# A minibinder for a *Lutibacter* pentapeptide repeat protein

The target, a pentapeptide repeat-containing protein from *Lutibacter* sp., possibly a single domain: MKDLFFDDETYEKVNFSVKKFEKAEYDTCTFINCAFVNVDLSNSSFTECEFISCNFSNANLKNTALKNVTFKSCKLVGIQFNECDKFLLSFNFKDCYLNISSFYKLNLKGIHFKDCKLIEVDFTETNLTNAVFENVDLAETIFKEADLSLADFSSAFNFSINPAINKMKGAKFSQQNFSVLLQDFKIEIIS

The starting binder, 63 residues long: GSEAVFERVEARLPEELAGIPSADSIRARAARVVRAVDPDGLLTDDHYDRIADLVDEVIDAVQ

Predicted structure:
């Protein structure tokens, strides 16, 4: 049994909540201004696909394969990325809304978030080695038992990270934001 | 068997991944090799773990 396969296709302004989404292997496909609201994407595969200005509200990504996928200007609020197919899982985000999403226990080595809102996101037990959080709002985001080795937080803001429960060797902070790591000690910093 | 399929993936990966400067592109290329060599899904969970480890070694060498 072979799944449907689509290669080098561009889908523009398609409302997949109304027009049935075909579960398939998508390779080098581009989705522009598409709606995936309440859409079941489970068991589909996306390799080197790009999603631009797409809405994924309440989409189901269970066992969805994502290989070098880029999300640009997408609404991904509440998405359970932890339910994706984990084999060689790879994606990056630019200008995305990812509030209340979960990456629980994923291997996200080298992931790049740029200009994103990551409010109340779950990174518990996540491998974030060499991750880059470029101009990212991390308010109320959970870093618990995560590997943050070599991760770059130098332009991130609103984060709270407990160094006692995360691996932090080589993690990068700016002179303007590193003192947040000390906030539970209730110390006073004098300039 | 499934071990023979794994050995074909393992043999192809060094050449297929050579010269790729991006970790994400390496992951995508490796996934394509697996799909091409094992279209019927004969690889076991242990094989996927071993392939992921090999790919991570390649990525570490690039970074």
């Amino acid at each position: 049994m072979k799944d449907l396969f689509f290669d080098d296709e561009t889908y523009e302004k398609v409302n997949f909540s109304v027009k049935k989404f075909e579960k398939a292997e998508y390779d080098t496909c581009t989705f522009i201004n598409c709606a995936f609201v309440n859409v079941d994407l489970s068991n589909s595969s996306f390799t080197e696909c790009e999603f631009i200005s797409c809405n994924f509200s309440n989409a189901n990504l269970k066992n969805t394969a994502l290989k070098n996928v880029t999300f640009k200007s997408c609404k991904l609020v509440g998405i359970q990325f932890n339910e994706c197919d984990k084999f060689l899982l790879s994606f990056n985000f630019k200008d995305c809304y990812l509030n209340i999403s979960s990456f629980y226990k994923l291997n996200l080595k080298g992931i790049h978030f740029k200009d994103c809102k990551l409010i109340e996101v779950d990174f518990t037990e996540t491998n974030l080695t060499n991750a880059v959080f470029e101009n990212v709002d991390l308010a109320e985001t959970i870093f618990k038992e995560a590997d943050l080795s070599l991760a770059d937080f130098s332009s991130a803001f609103n984060f709270s990270i407990n160094p006692a429960i995360n691996k932090m060797k080589g993690a990068k902070f700016s002179q303007q934001n590193f003192s947040v790591l000390l906030q539970d000690f209730k110390i006073e910093i004098i300039s | 068997g499934s071990e023979a399929v794994f050995e074909r993936v393992e043999a192809r990966l060094p050449e297929e991944l050579a010269g790729i400067p991006s970790a994400d592109s390496i992951r995508a290329r490796a996934a394509r090799v697996v799909r091409a060599v094992d279209p019927d899904g004969l690889l076991t969970d242990d094989h996927y773990d071993r392939i992921a480890d090999l790919v991570d070694e390649v990525i570490d060498a690039v970074q």

The target's site combines strands and loops. It offers an acidic patch (E25, D27, E48), a polar cluster (N68, S90, N92), exposed hydrophobic residues (F87, L88) and two lysines (K67, K109), which the binder meets with helices 2 and 3.

All structures and binding effects here are model predictions, not experimental findings. Each trial mutates the template, meaning the best design so far.

## Helix 2 and the polar side chains

Problem: In trial 1, what is the verdict on the binder mutations D24N, R27Q and Q63R?

Solution: Detrimental, by prediction. In helix 2, N24 loses the aspartate's hydrogen bonds to target S90 and N92, while Q27 bonds to target S90 instead of the K109 backbone. Terminal R63 brings a positive charge near that same lysine, which may repel it. No single mutation can be blamed.

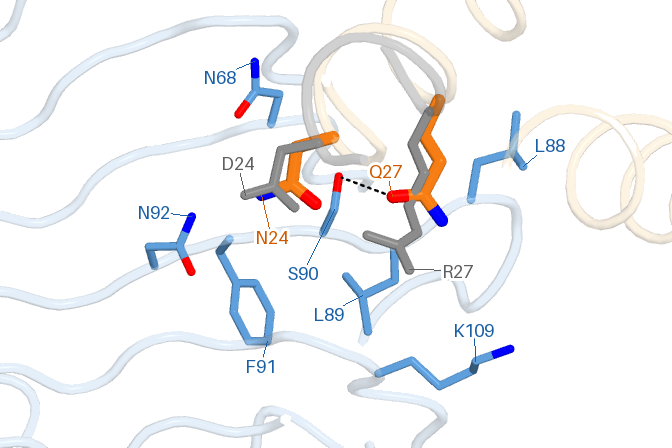
Binder R27Q and D24N near target N68, L88, S90, N92 and K109, with old side chains gray, new ones orange and target residues blue. The close-ups each come from a single predicted structure, whose polar contacts are dashed; the discussion ignores those that don't recur across predictions.

Problem: May I ask whether trial 2, with D24R, R27L and R32H, is bad news for the binder?

Solution: Yes, predicted binding falls sharply. The variant has no reliable placement, so its contacts cannot be read. Binder R32 in helix 2 normally forms salt bridges with target D27 and E48, which a shorter, mostly neutral histidine would struggle to maintain, but two other contact residues change with it.

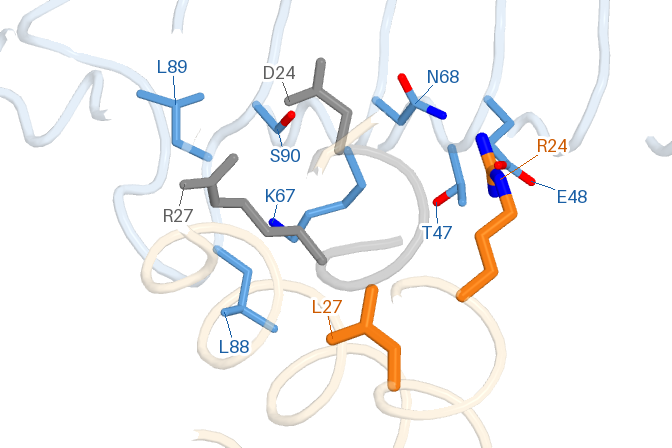
Binder D24R and R27L, overlaid on the template's pose, near target N68, L88 and S90.

Problem: Is trial 3, combining R35Q, P39V and I51K, expected to enhance or reduce affinity?

Solution: It is expected to reduce it greatly, and the docking becomes uncertain. R35Q removes helix 2's charged partner for target E25, and I51K puts a charge where helix 3 rests on target F87. Either could be costly. The binder's loop residue P39 has no lasting target contact to lose.

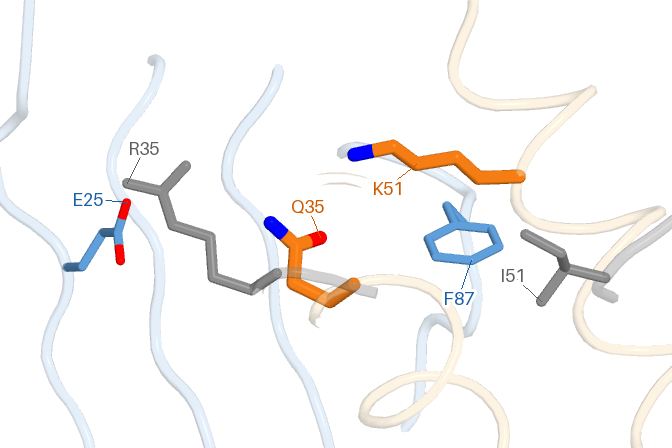
Binder R35Q and I51K, overlaid on the template's pose, near target E25 and F87.

Problem: Should R27M, the mutation in trial 4, be avoided?

Solution: Yes, modelled binding drops steeply. Methionine still lies against target L88 and S90, but it lacks arginine's charge and loses the hydrogen bond to the target's K109 backbone. This suggests that nonpolar packing alone is not enough at binder position 27.

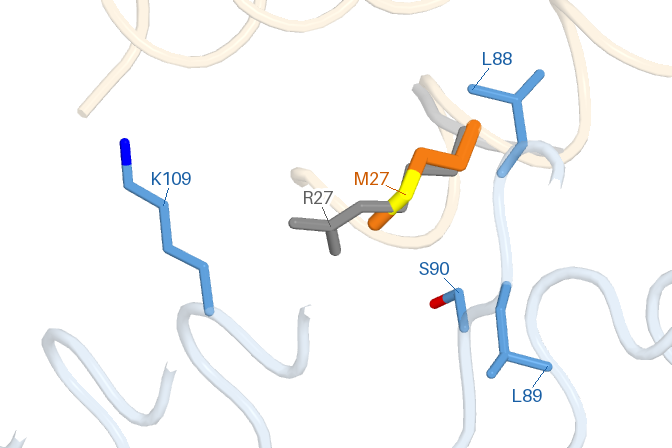
Binder R27M near target L88, S90 and K109.

Problem: Does D24R by itself, in trial 5, favor or disfavor binding?

Solution: It strongly disfavors predicted binding. Arginine hydrogen-bonds to target N68 and T70, replacing the aspartate's bonds to S90 and N92. The binder's C-terminal end gains contacts, while its R32 leaves target T47. A long, positive side chain probably fits the polar cluster poorly, even though it finds partners.

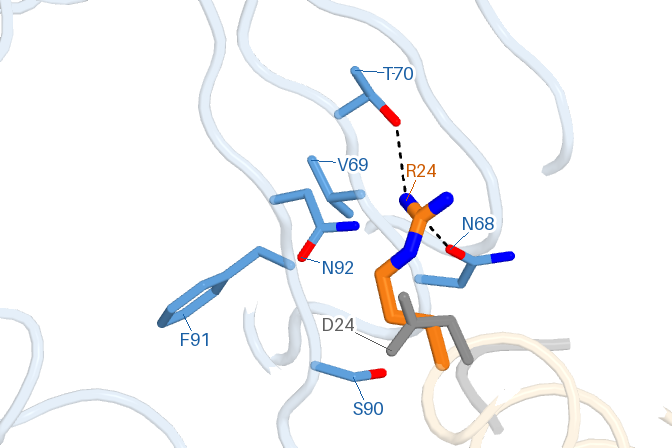
Binder D24R near target N68, T70, S90 and N92.

Problem: Is there any binding benefit from D24N alone in trial 6?

Solution: Yes, a predicted benefit, and this becomes the template. Asparagine retains the hydrogen bond to target N92, adds one to the F91 backbone and nestles against N68 and S90. Binder D56 also bonds to target N107. An amide is about the size of a carboxylate but can donate as well as accept hydrogen bonds, which may suit this cluster. The loss in trial 1 therefore probably involves R27Q, Q63R or both.

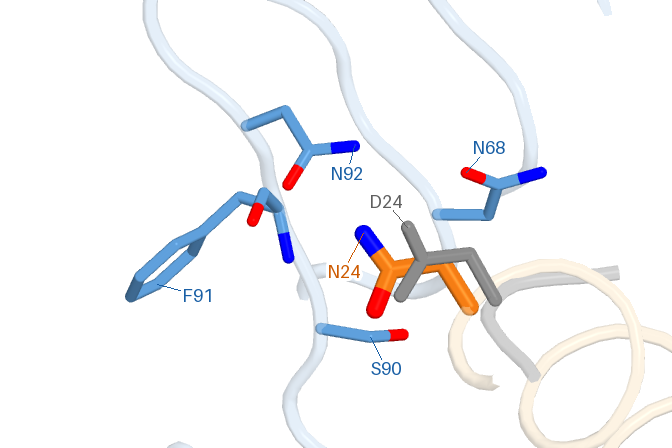
Binder D24N near target N68, S90, F91 and N92.

## Where helices 2 and 3 meet F87 and L88

Problem: How is trial 7, with A28Y, A30L and D60E, judged?

Solution: Highly detrimental in the model, which cannot settle on a binding mode. Binder A28 sits against target E48 and K67, and binder A30 grazes target L88, so larger residues may crowd helix 2 off the surface. D60E also lengthens helix 3's salt-bridge partner for target K109. These effects cannot be separated.

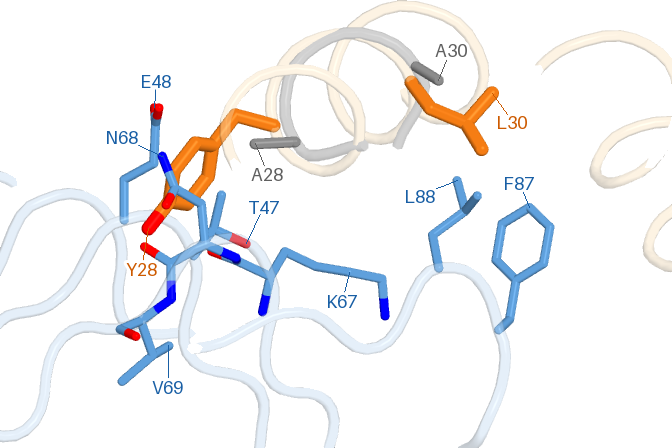
Binder A28Y and A30L, overlaid on the template's pose, near target E48, K67 and L88.

Problem: Would Y48L, V55L and D60E, in trial 8, be bad news for binding?

Solution: Yes, the predicted loss is large, and no dependable complex emerges. All three lie in helix 3, where the original residues meet target F87, L88 and K109, respectively. The mutations preserve hydrophobic character or charge, so altered shape may be the trouble, though none is tested alone.

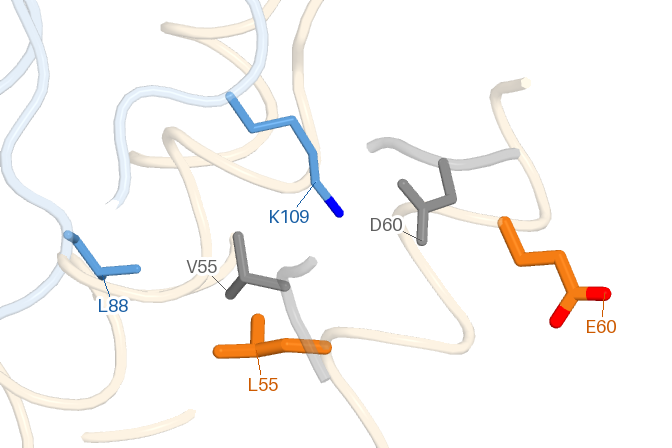
Binder V55L and D60E, overlaid on the template's pose, near target L88 and K109.

Problem: In trial 9, are E10M, S22D and A31G expected to raise or lower affinity?

Solution: They are expected to raise it, and all three join the template. Binder positions 10, in helix 1, and 22, in a loop, make no consistent target contact before or after. In helix 2, G31 only brushes target K67 and L88, whereas alanine rests on K67. Binder R35 gains packing against target E25, but binder N24 and R27 lose their bonds to the target backbone, and R27 leaves target S90. The contacts do not explain the gain, and no one mutation earns the credit.

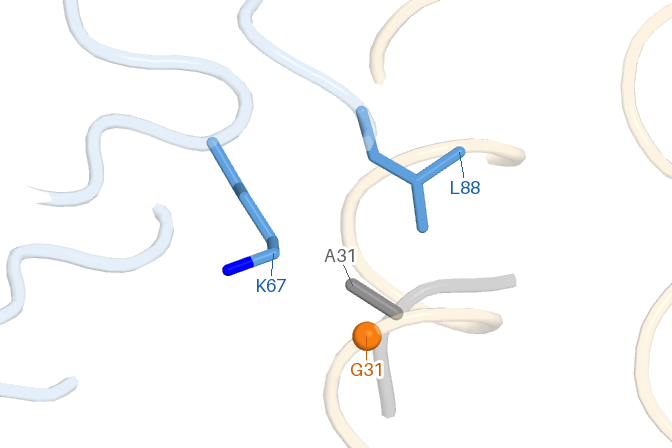
Binder A31G near target K67 and L88.

Problem: Is the combination in trial 10, A30M, D56E and Q63K, one to avoid?

Solution: Yes, computed binding is much weaker. Binder M30 turns a glancing contact with target L88 into real packing, and binder A52 reaches target F87. In helix 3, E56 only skims target N107 and K109, while terminal K63 loses the glutamine's faint contact with that lysine. These changes offer no clear cause, but added hydrophobic contact evidently does not guarantee improvement.

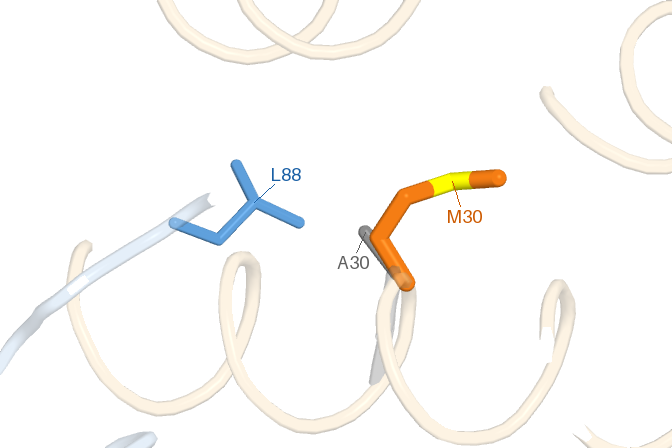
Binder A30M near target L88.

Problem: Comment on whether Y48K, in trial 11, favors or disfavors binding.

Solution: It is predicted to do neither, so the template keeps tyrosine. Lysine also lies against target F87, presumably using its hydrocarbon stem. Binder R27 regains target S90 and binder R32 bonds to target T28, with no net advantage. An aromatic ring appears optional at this helix 3 position.

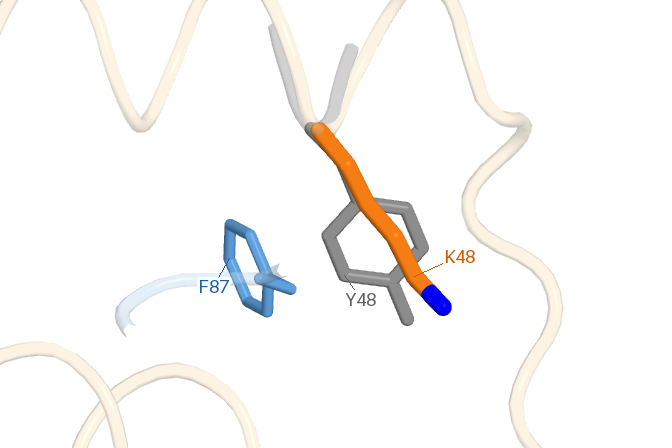
Binder Y48K near target F87.

## The helix 2 face and its surroundings

Problem: Does trial 12 draw any binding benefit from R27Y, A28Y and Q63H?

Solution: None. The set is a severe predicted liability, leaving the binder's position unresolved. Bulky rings replace the arginine on target L88 and the alanine on target E48, while binder position 63 has little contact to lose. Crowding along helix 2 is plausible but unproven.

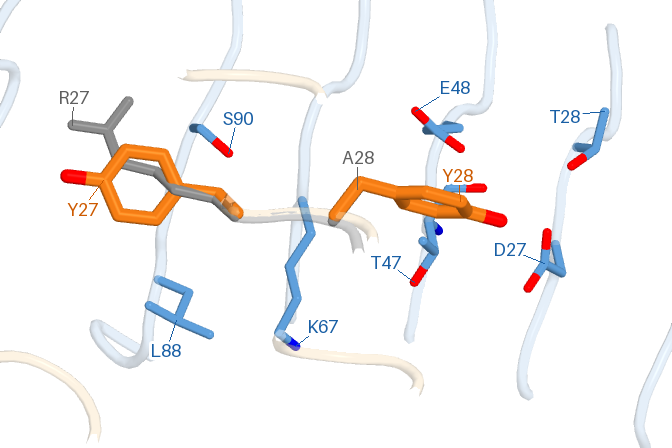
Binder R27Y and A28Y, overlaid on the template's pose, near target E48, K67 and L88.

Problem: What is the verdict on trial 13, with R27Y, R32Y and D60Y?

Solution: Very detrimental, according to a prediction that yields no trustworthy arrangement. Tyrosine can reproduce neither binder R32's salt bridges to target D27 and E48 nor binder D60's to target K109. Lost charge pairing is a likely contributor, although the binder's R27 on target L88 is replaced too.

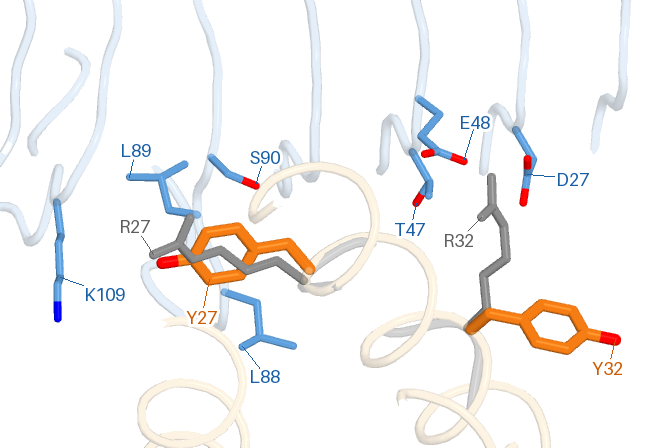
Binder R27Y and R32Y, overlaid on the template's pose, near target D27, E48 and L88.

Problem: Might I ask whether S25R, in trial 14, is bad news for binding?

Solution: No, the model finds it neither good nor bad, and it is not kept. Like serine, arginine at this helix 2 position has only marginal contact with target E48 and N68. Being near an acid does not produce a salt bridge here.

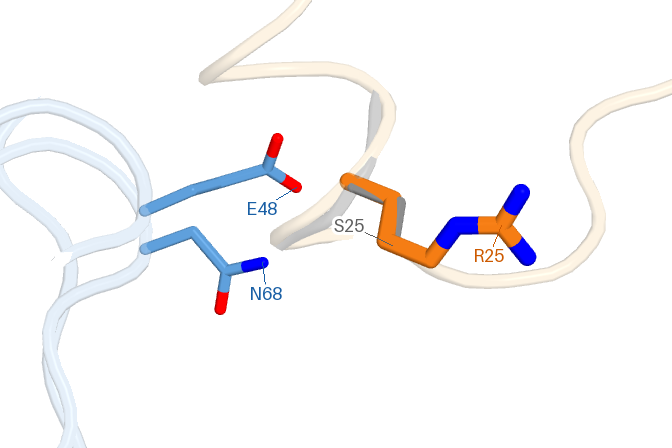
Binder S25R near target E48 and N68.

Problem: Is R12L, in trial 15, expected to strengthen or weaken affinity?

Solution: It is expected to do neither, and the template stands. Neither arginine nor leucine at this helix 1 position engages the target persistently, which probably explains the indifference.

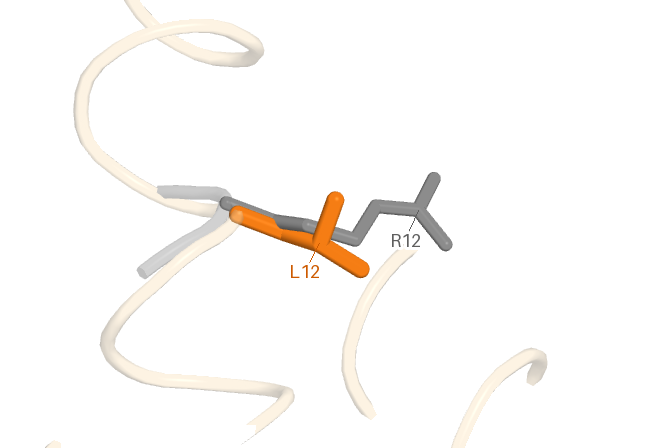
Binder R12L, with no target residue close enough to draw.

Problem: Should the N24Q mutation of trial 16 be avoided?

Solution: Yes, predicted binding declines. Glutamine keeps the packing on target N68 and S90 and restores the bond to the F91 backbone. Binder R27 and D56 also recover their bonds to the target's K109 backbone and N107. The contacts therefore do not explain the loss. Taken with D24R, it suggests that binder position 24 prefers a short side chain.

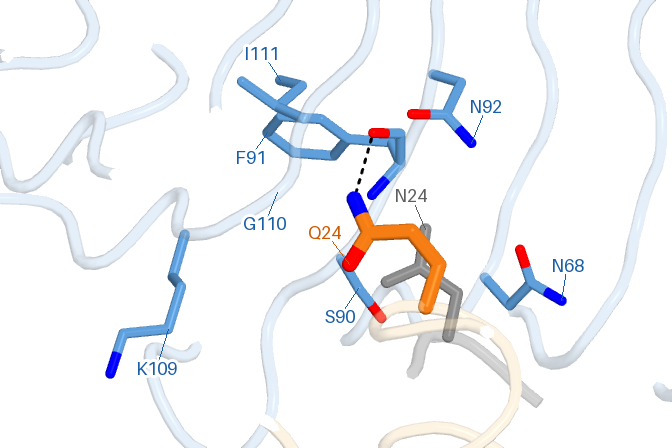
Binder N24Q near target N68, S90, F91 and N92.

Problem: Do R32L, D56V and Q63D, in trial 17, work for or against binding?

Solution: They work heavily against predicted binding, and no convincing complex forms. Leucine cannot pair with target D27 and E48 as binder R32 does. Binder D56 and Q63 are only lightly engaged, with target N107 and K109, so R32L is the leading suspect, though it is not isolated.

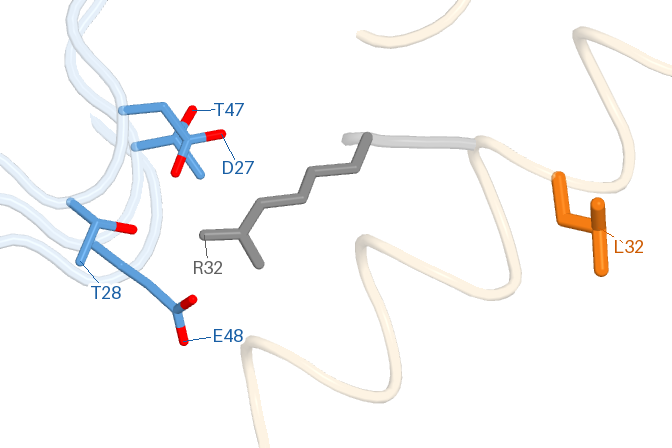
Binder R32L, overlaid on the template's pose, near target D27, T47 and E48.

Problem: Any binding benefit from P21K in trial 18?

Solution: No predicted benefit and no harm, so it is not adopted. This binder loop position has no stable target contact as proline or lysine. Binder R32 gains some packing on target E48, without changing the outcome.

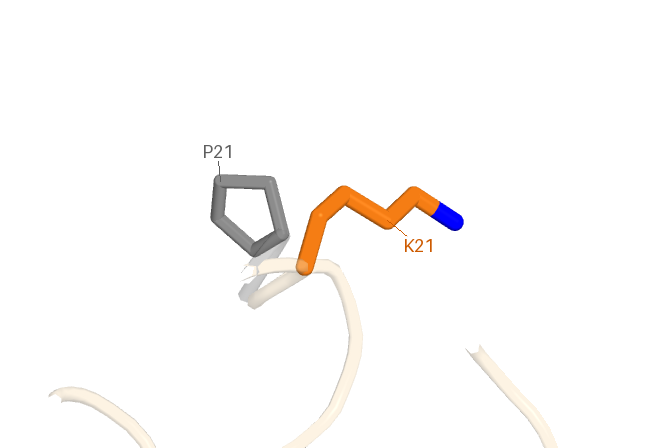
Binder P21K, with no target residue close enough to draw.

## The whole interface

The best design comes from trial 9 and carries E10M, S22D, D24N and A31G. Its interface is modelled with confidence, and its predicted binding is far better than the starting binder's.

Its sequence: GSEAVFERVMARLPEELAGIPDANSIRARAGRVVRAVDPDGLLTDDHYDRIADLVDEVIDAVQ

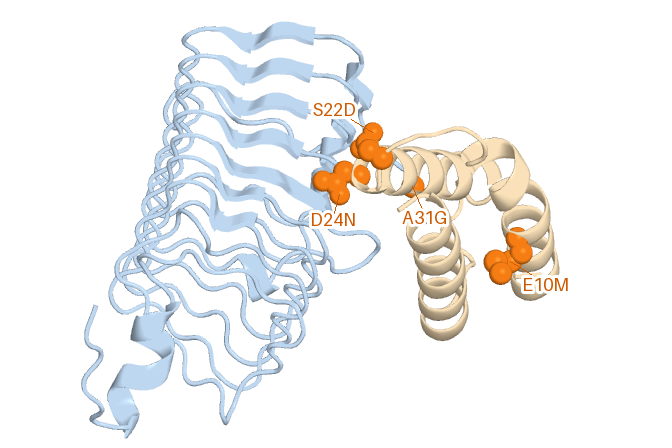
The final complex, with the target pale blue, the binder pale orange and side chains that differ from the start as orange spheres.

The predictions favor a short, neutral amide at binder position 24, against target N68 and S90, and arginine at binder position 27, against target L88. These preferences have the support of single mutations.

The rest is inferred mainly from contacts and combined mutations. The models favor keeping binder R32 paired with target D27 and E48, binder R35 with target E25, and binder D60 with target K109. Hydrophobic binder residues V34 and I51 cover target F87, alongside either tyrosine or lysine at position 48, and binder V55 covers target L88. Binder positions 28, 30 and 31 stay small, while 12, 21 and 25 tolerate the replacements tried.

The predictions argue against longer side chains at binder position 24, methionine at 27, added bulk at 28 or 30, and combinations that remove the salt bridges.